The target is a rhodanese domain-containing protein from Glossina.

Target sequence: MDTSKVPPPKSNINTLRSPFKFLSKPYAKTADIDIKKLLKHPEKVLIDVREANEIRETGQIPTSINIPLDIVAQVLHPDFDKNKFKTKYDWDKPHLDTEILLYCRRGKRSQNAAEILQKLGYRKVKVYLGSWDDWSKRE

Starting minibinder sequence: EEEEEEEEERLRRAERLMERAKRFVREQNLSPSMREFSLENLEMIYEMFLEDNDDPAILERKINRFLEVIQ

The predicted pose of the binder on its target:
């Protein structure tokens, strides 16, 4: 049986209405947190995509900047003004080749953010899947 | 029956918020790429509202934050 011409599955076209909701992409690579390594490599960016109130309740992983999931696509879009980014986050806007590590509370939001960044053209996107729940148990 | 009417009103309010937000995005002087990602992000915000069964006030706050970013 020649499967090279298998038609796409009867598509759930309705499930593809939002490109951010279709998760058939290859998963972003996963990575663990190594603070000493992050401090030695200031070009690498650690992003917490939780809501601000979660940060106020728990704190955040050292070196991270907080960019809630709902605005990630905009503030990291290549057309977003880098000076506005620097002012807002006190961090240089990442280049498309910057290694970016994402986390949230349990990993789901950071996977969504990774898909968004990959669609925007970021080439080195990784996810800390254990996220805050795993990190907080270490400390 | 009253729960169905309340749910219909909740959804109508959310749809009105989304329509206004999308119109605002289209009126901004955005690149085609930024406009496309912004409209898609509004859809993601709406889908999360539906999945989380949120109050429309929560949706409105998230939309307003989003719109402030693209100004």
């Amino acid at each position: 049986m020649d499967t090279s011409k298998v038609p796409p599955p009867k598509s759930n076209i309705n499930t593809l209405r939002s490109p951010f909701k279709f998760l058939s992409k290859p998963y972003a690579k996963t990575a663990d947190i190594d603070i000493k390594k992050l401090l030695k490599h200031p070009e690498k960016v650690l992003i917490d995509v939780r809501e601000a109130n979660e940060i106020r309740e728990t704190g955040q992983i050292p070196t991270s900047i907080n960019i809630p999931l709902d605005i990630v696509a905009q503030v990291l879009h290549p057309d977003f003004d880098k000076n506005k980014f620097k002012t807002k986050y006190d961090w240089d806007k990442p280049h498309l080749d910057t290694e970016i590590l994402l986390y949230c509370r349990r990993g789901k939001r950071s996977q969504n953010a990774a898909e968004i960044l990959q669609k925007l053209g970021y080439r080195k996107v990784k996810v800390y899947l254990g996220s805050w729940d795993d990190w907080s148990k270490r400390e | 029956e009253e729960e169905e009417e309340e749910e219909e009103e909740r959804l109508r309010r959310a749809e009105r918020l989304m329509e206004r937000a999308k119109r605002f995005v289209r009126e901004q002087n955005l690149s085609p790429s930024m406009r496309e990602f912004s409209l898609e992000n509004l859809e993601m915000i709406y889908e999360m509202f539906l999945e989380d069964n949120d109050d429309p006030a929560i949706l409105e706050r998230k939309i307003n934050r989003f719109l402030e970013v693209i100004q």

Every structure and binding outcome described here is a computational prediction rather than a measurement.

The first mutant, E40I, is predicted to be harmful. In the starting design, which serves as the reference, E40 on the binder's second helix packs against target F20 and forms a salt bridge with target K119. Isoleucine has no charge to offer the lysine and keeps no steady contact with the target, which probably explains the loss.

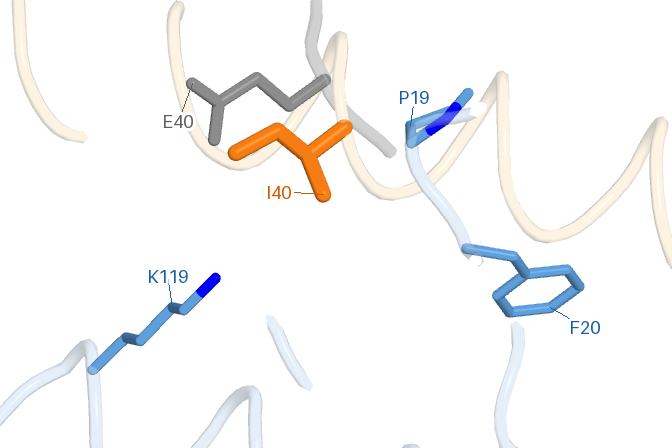
E40I beside target P19, F20 and K119, with the old side chain in gray, the new one in orange and target residues in blue. The close-ups each come from a single predicted structure, whose polar contacts are dashed; the discussion ignores those that don't recur across predictions.

With I45T, further along that helix, predicted binding is stronger. Isoleucine packs against target D70, whereas the smaller threonine only grazes it, and binder N41 shifts its packing from target Q74 to D70 and A73. A more polar neighbor may suit the aspartate, though the contacts offer no clear explanation. This mutant becomes the reference.

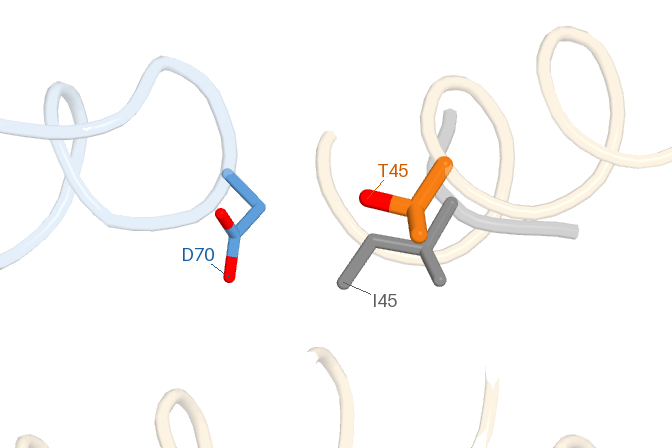
I45T beside target D70.

K62L is predicted to be very harmful. K62, on the binder's third helix, lies against target E51 and D70, and with leucine there the binder has no reliable modelled pose. A positive charge is probably valuable beside these acidic residues, and a hydrocarbon side chain cannot supply it.

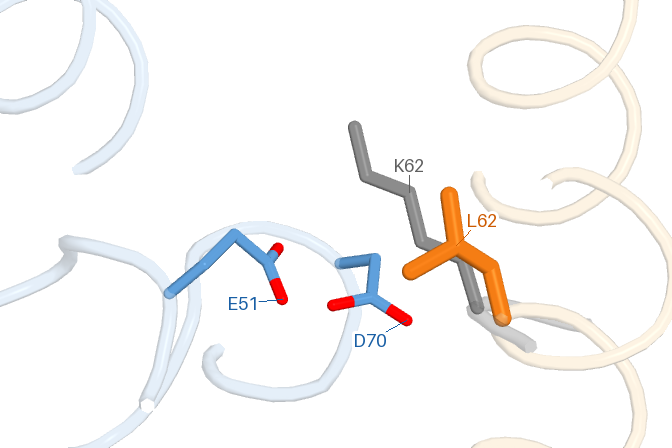
K62L beside target E51 and D70.

Predicted binding is essentially unchanged by N29R. Neither asparagine nor arginine makes a lasting target contact from this binder loop, so the added charge seems to have no partner. The reference keeps N29.

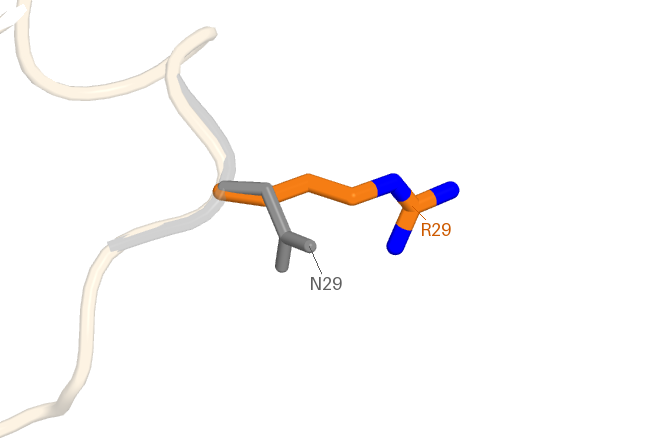
N29R, with the old binder laid onto the new pose and no target residue close enough to draw.

The mutant F37D+E40A+T45I is predicted to be helpful. On the second helix, F37 packs against target A73, H77, K119 and L120. Aspartate covers less of that surface, but it hydrogen-bonds to H77 and forms a salt bridge with K119. A40 still packs on target F20, and the restored I45 again meets target D70. The new polar pairings are a plausible source of the gain, although no substitution can be credited individually. All three pass into the new reference.

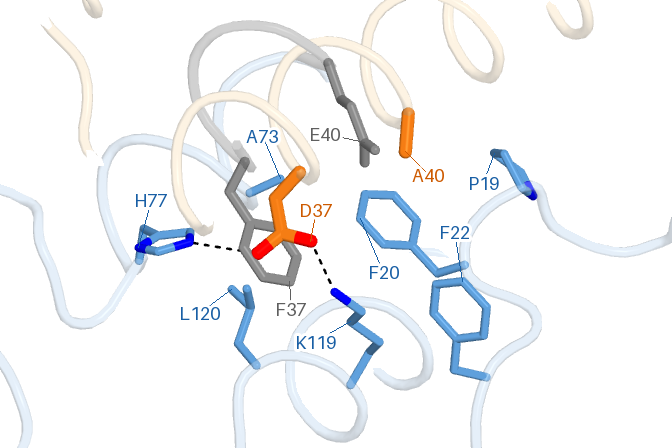
F37D and E40A among target residues including F20, H77, K119 and L120.

I45L gives weaker predicted binding. Leucine packs on target D70 just as isoleucine does, so the contacts do not explain the difference. Isoleucine and threonine both branch at the beta carbon, unlike leucine, and that shape may fit better here. I45 stays.

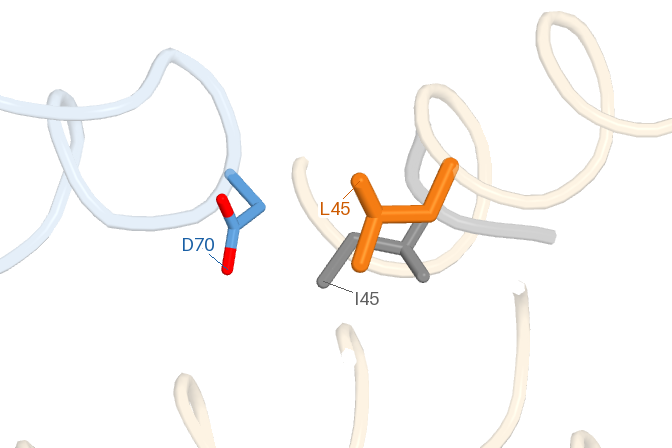
I45L beside target D70.

For M48D, predicted binding is much weaker. M48, on the second helix, rests against target L69, while aspartate finds no steady partner. The pose shifts, and binder A40 and M44 lose their packing on target F20 and L69, respectively. A short, charged side chain is probably a poor cover for this hydrophobic spot, and M48 is retained.

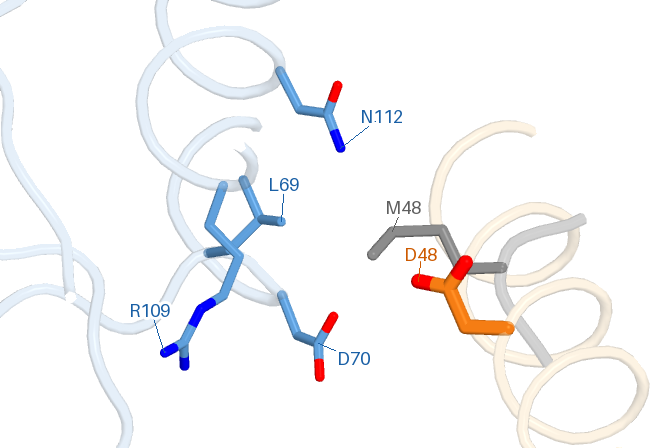
M48D near target L69, D70, R109 and N112.

F66M, on the third helix, is predicted to be helpful. Both phenylalanine and methionine pack against target Q74, so no new partner accounts for the gain. A flexible, nonpolar chain may settle against the glutamine more easily than a rigid ring. The reference now includes M66.

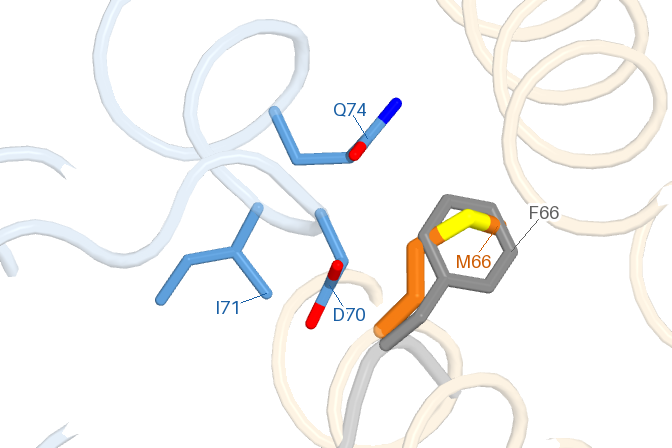
F66M near target D70, I71 and Q74.

Together, A40L+E47K+E51Y leave predicted binding about the same. All three lie on the second helix. L40 keeps target F20 but trades P19 for L23, and K47 hydrogen-bonds to the backbone of target R17, where E47 had no steady contact. Binder E51 packs on target T15 and forms a salt bridge with K108, whereas tyrosine packs on target L16. Gains and losses may cancel, and none of these substitutions is carried forward.

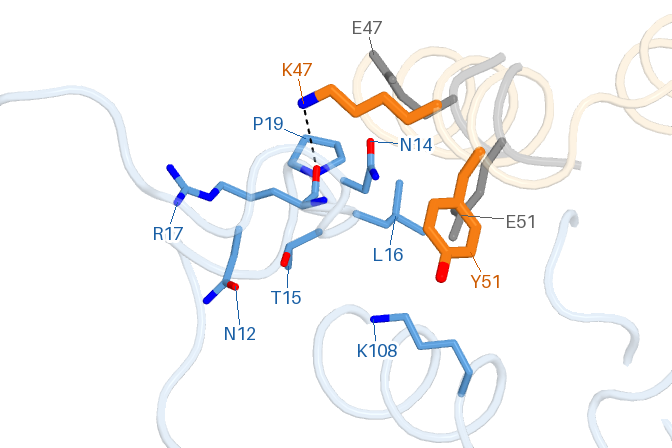
E51Y and E47K near target T15, L16, R17 and K108.

Q71N, at the binder's C-terminus, is predicted to be harmless. Q71 hydrogen-bonds to target K84 through its backbone, while asparagine only brushes that lysine. The bond seems to contribute little, as is common at a mobile chain end. The reference is unchanged.

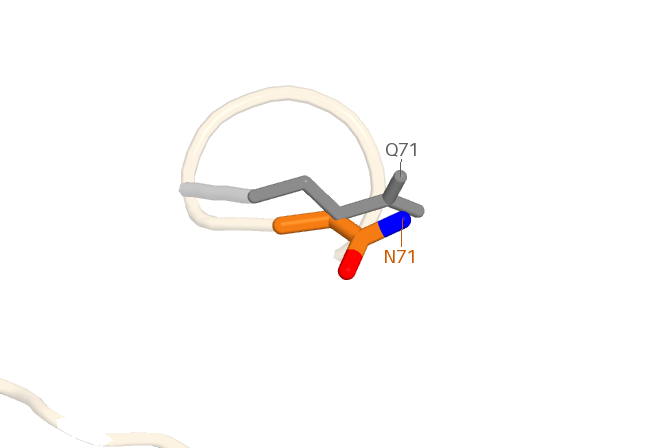
Q71N, with no target residue close enough to draw.

Predicted binding becomes much weaker with M66H. Histidine still packs on target Q74 and even hydrogen-bonds to it, but binder M34 loses its packing on Q74 and binder S38 loses its hydrogen bond to the same residue. The polar ring may disturb how the glutamine sits among its other partners. An added hydrogen bond has to be weighed against what it displaces.

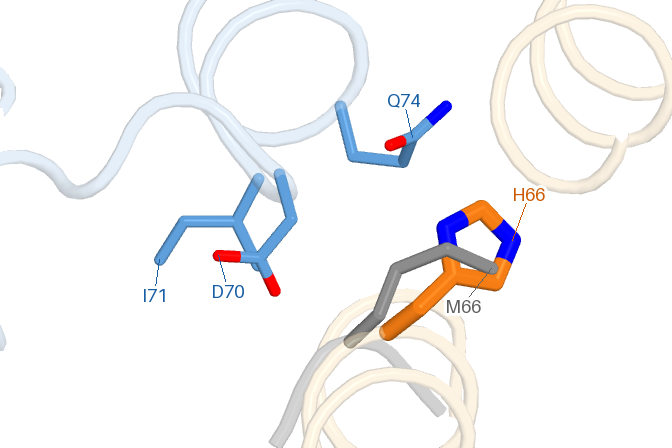
M66H near target D70, I71 and Q74.

M34E is predicted to be harmful. From the beginning of the second helix, methionine packs against target Q74, H77, D79 and F80. Glutamate keeps H77 and D79, loses Q74 and F80, and brings a negative charge close to D79. Lost packing and charge repulsion probably both contribute, and M34 remains.

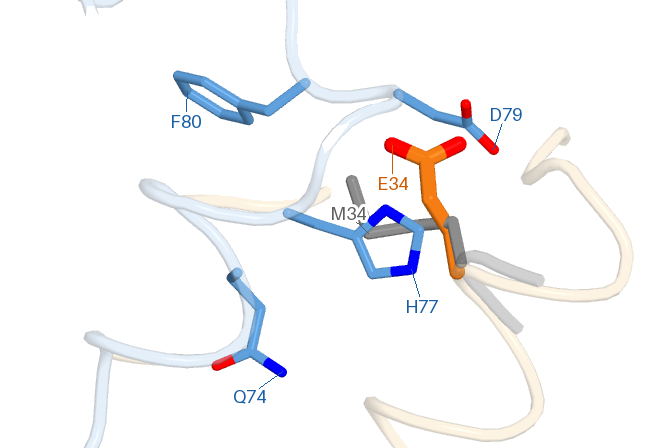
M34E among target Q74, H77, D79 and F80.

The combination M34S+D37V+M66T makes predicted binding much weaker. Serine scarcely reaches target H77 and D79 and leaves F80 behind. Valine packs on target A73 and H77 but lacks aspartate's hydrogen bond to H77 and salt bridge to K119. Threonine replaces methionine's packing on target Q74 with hydrogen bonds to Q74 and the D70 backbone. The pose shifts, and binder K62 and I70 lose target D70 and Q74, respectively. With so much disturbed at once, no single substitution can be blamed.

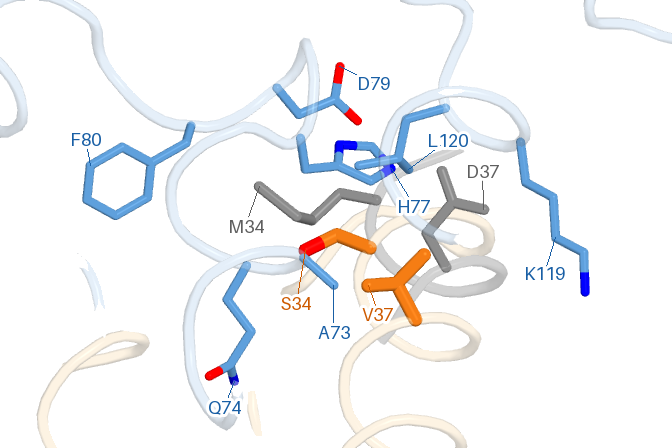
D37V and M34S among target residues including H77, D79, F80 and K119.

L50V is predicted to be harmless. Neither side chain holds a steady target contact from this spot on the second helix, so shortening it probably costs little. The reference keeps L50.

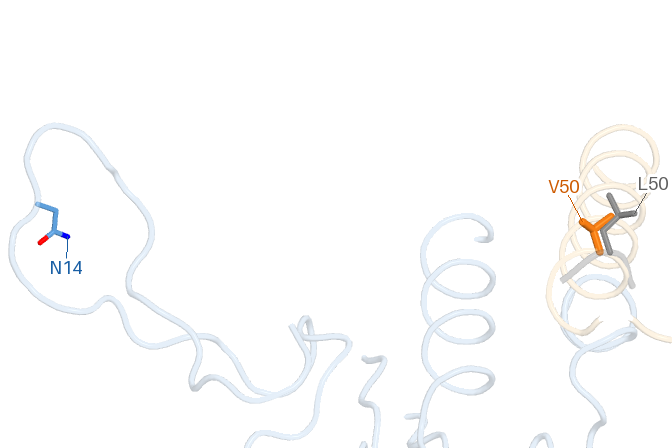
L50V near target N14.

With E43Q, also on the second helix, predicted binding holds about level. Glutamate only skims target P19, and glutamine packs against it. The charge appears dispensable, but the closer contact brings no clear benefit, so E43 stays.

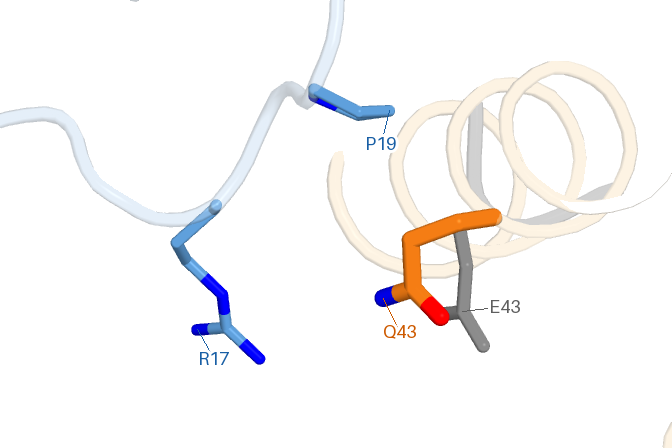
E43Q near target R17 and P19.

N41S+L50F+K62R is predicted to be harmless overall. Binder N41 hydrogen-bonds to target Q74 and the D70 backbone while packing on A73 and Q74; serine retains only the bond to Q74. F50 newly reaches target I13. R62 keeps lysine's positive charge and its packing on target D70, and adds a salt bridge to that aspartate. These gains may offset what serine gives up, and the mutant is not adopted.

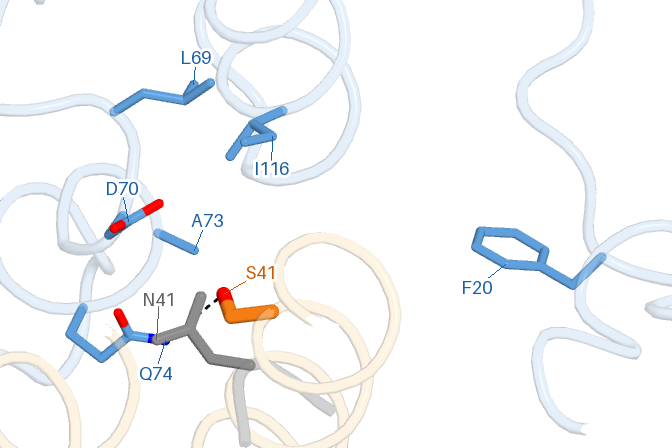
N41S among target residues including D70, A73 and Q74.

On its own, E51Y makes no appreciable difference to predicted binding. Binder E51 gives up its packing on target T15 and its salt bridge with K108, and tyrosine lies against target I13 instead. Either the salt bridge is worth little or the new packing compensates. The reference retains glutamate.

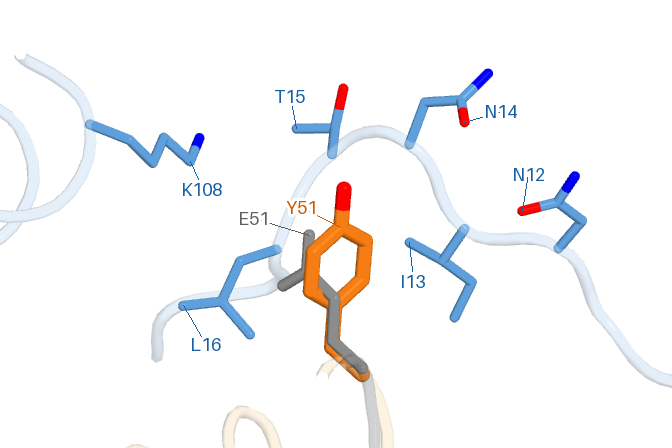
E51Y near target residues including I13, T15 and K108.

N41Q is predicted to be harmful. The longer glutamine hydrogen-bonds to the backbone of target L69 and D70 and packs on D70, A73 and Q74, but loses asparagine's hydrogen bond to Q74. Serine preserved that bond in a tolerated combination, which suggests that a short polar side chain able to engage Q74 suits this position.

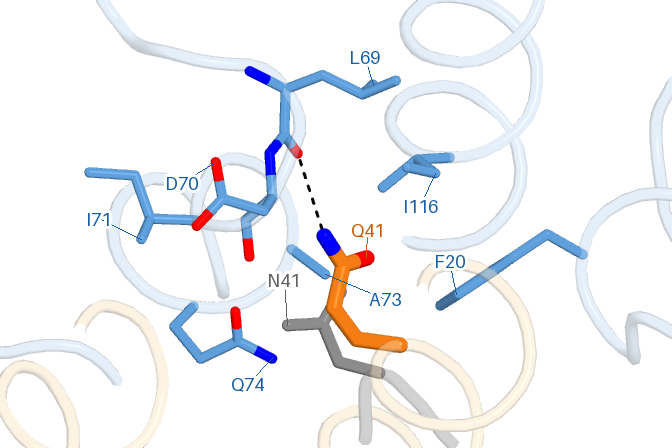
N41Q among target residues including L69, D70, A73 and Q74.

M66R is predicted to be very harmful. Where methionine packs on target Q74, arginine leaves the complex without a dependable modelled pose. It is long and flexible like methionine, but its bulky, charged tip is probably hard to accommodate. The reference keeps M66.

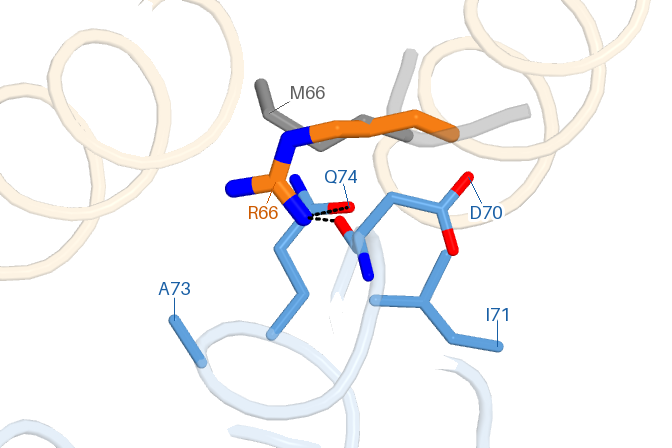
M66R near target D70, I71, A73 and Q74.

The best design is therefore the starting sequence with F37D+E40A+F66M, position 45 having returned to isoleucine. Its modelled interface is confident, and its predicted binding is much stronger than at the start.

Final sequence: EEEEEEEEERLRRAERLMERAKRFVREQNLSPSMREDSLANLEMIYEMFLEDNDDPAILERKINRMLEVIQ

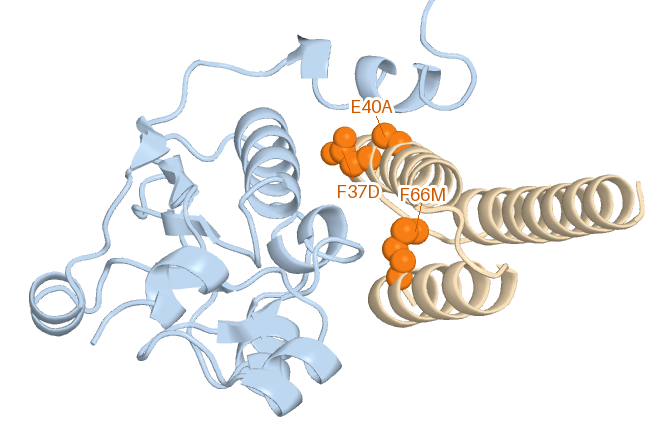
The final complex, with the target in pale blue, the binder in pale orange and side chains that differ from the start as orange spheres.

For this target, the predictions favor a binder whose second and third helices gather around target D70, Q74 and H77. Methionine suits binder position 34, against target Q74 and F80, and position 48, against target L69; acidic replacements lower predicted binding at both. Position 66 appears to need a nonpolar side chain against Q74, with methionine preferred to phenylalanine, and histidine and arginine to be avoided.

Around that packing, the predictions favor a positive charge at binder position 62 beside target D70, and a short polar residue at 41 that hydrogen-bonds to target Q74. Aspartate at 37, paired with target H77 and K119, and alanine at 40, against target F20, are supported as part of a combination. Isoleucine at 40 and leucine at 45 are disfavored, while threonine or isoleucine can serve at 45. Binder positions 29, 43, 50, 51 and 71 tolerate the substitutions tried, with no clear predicted gain.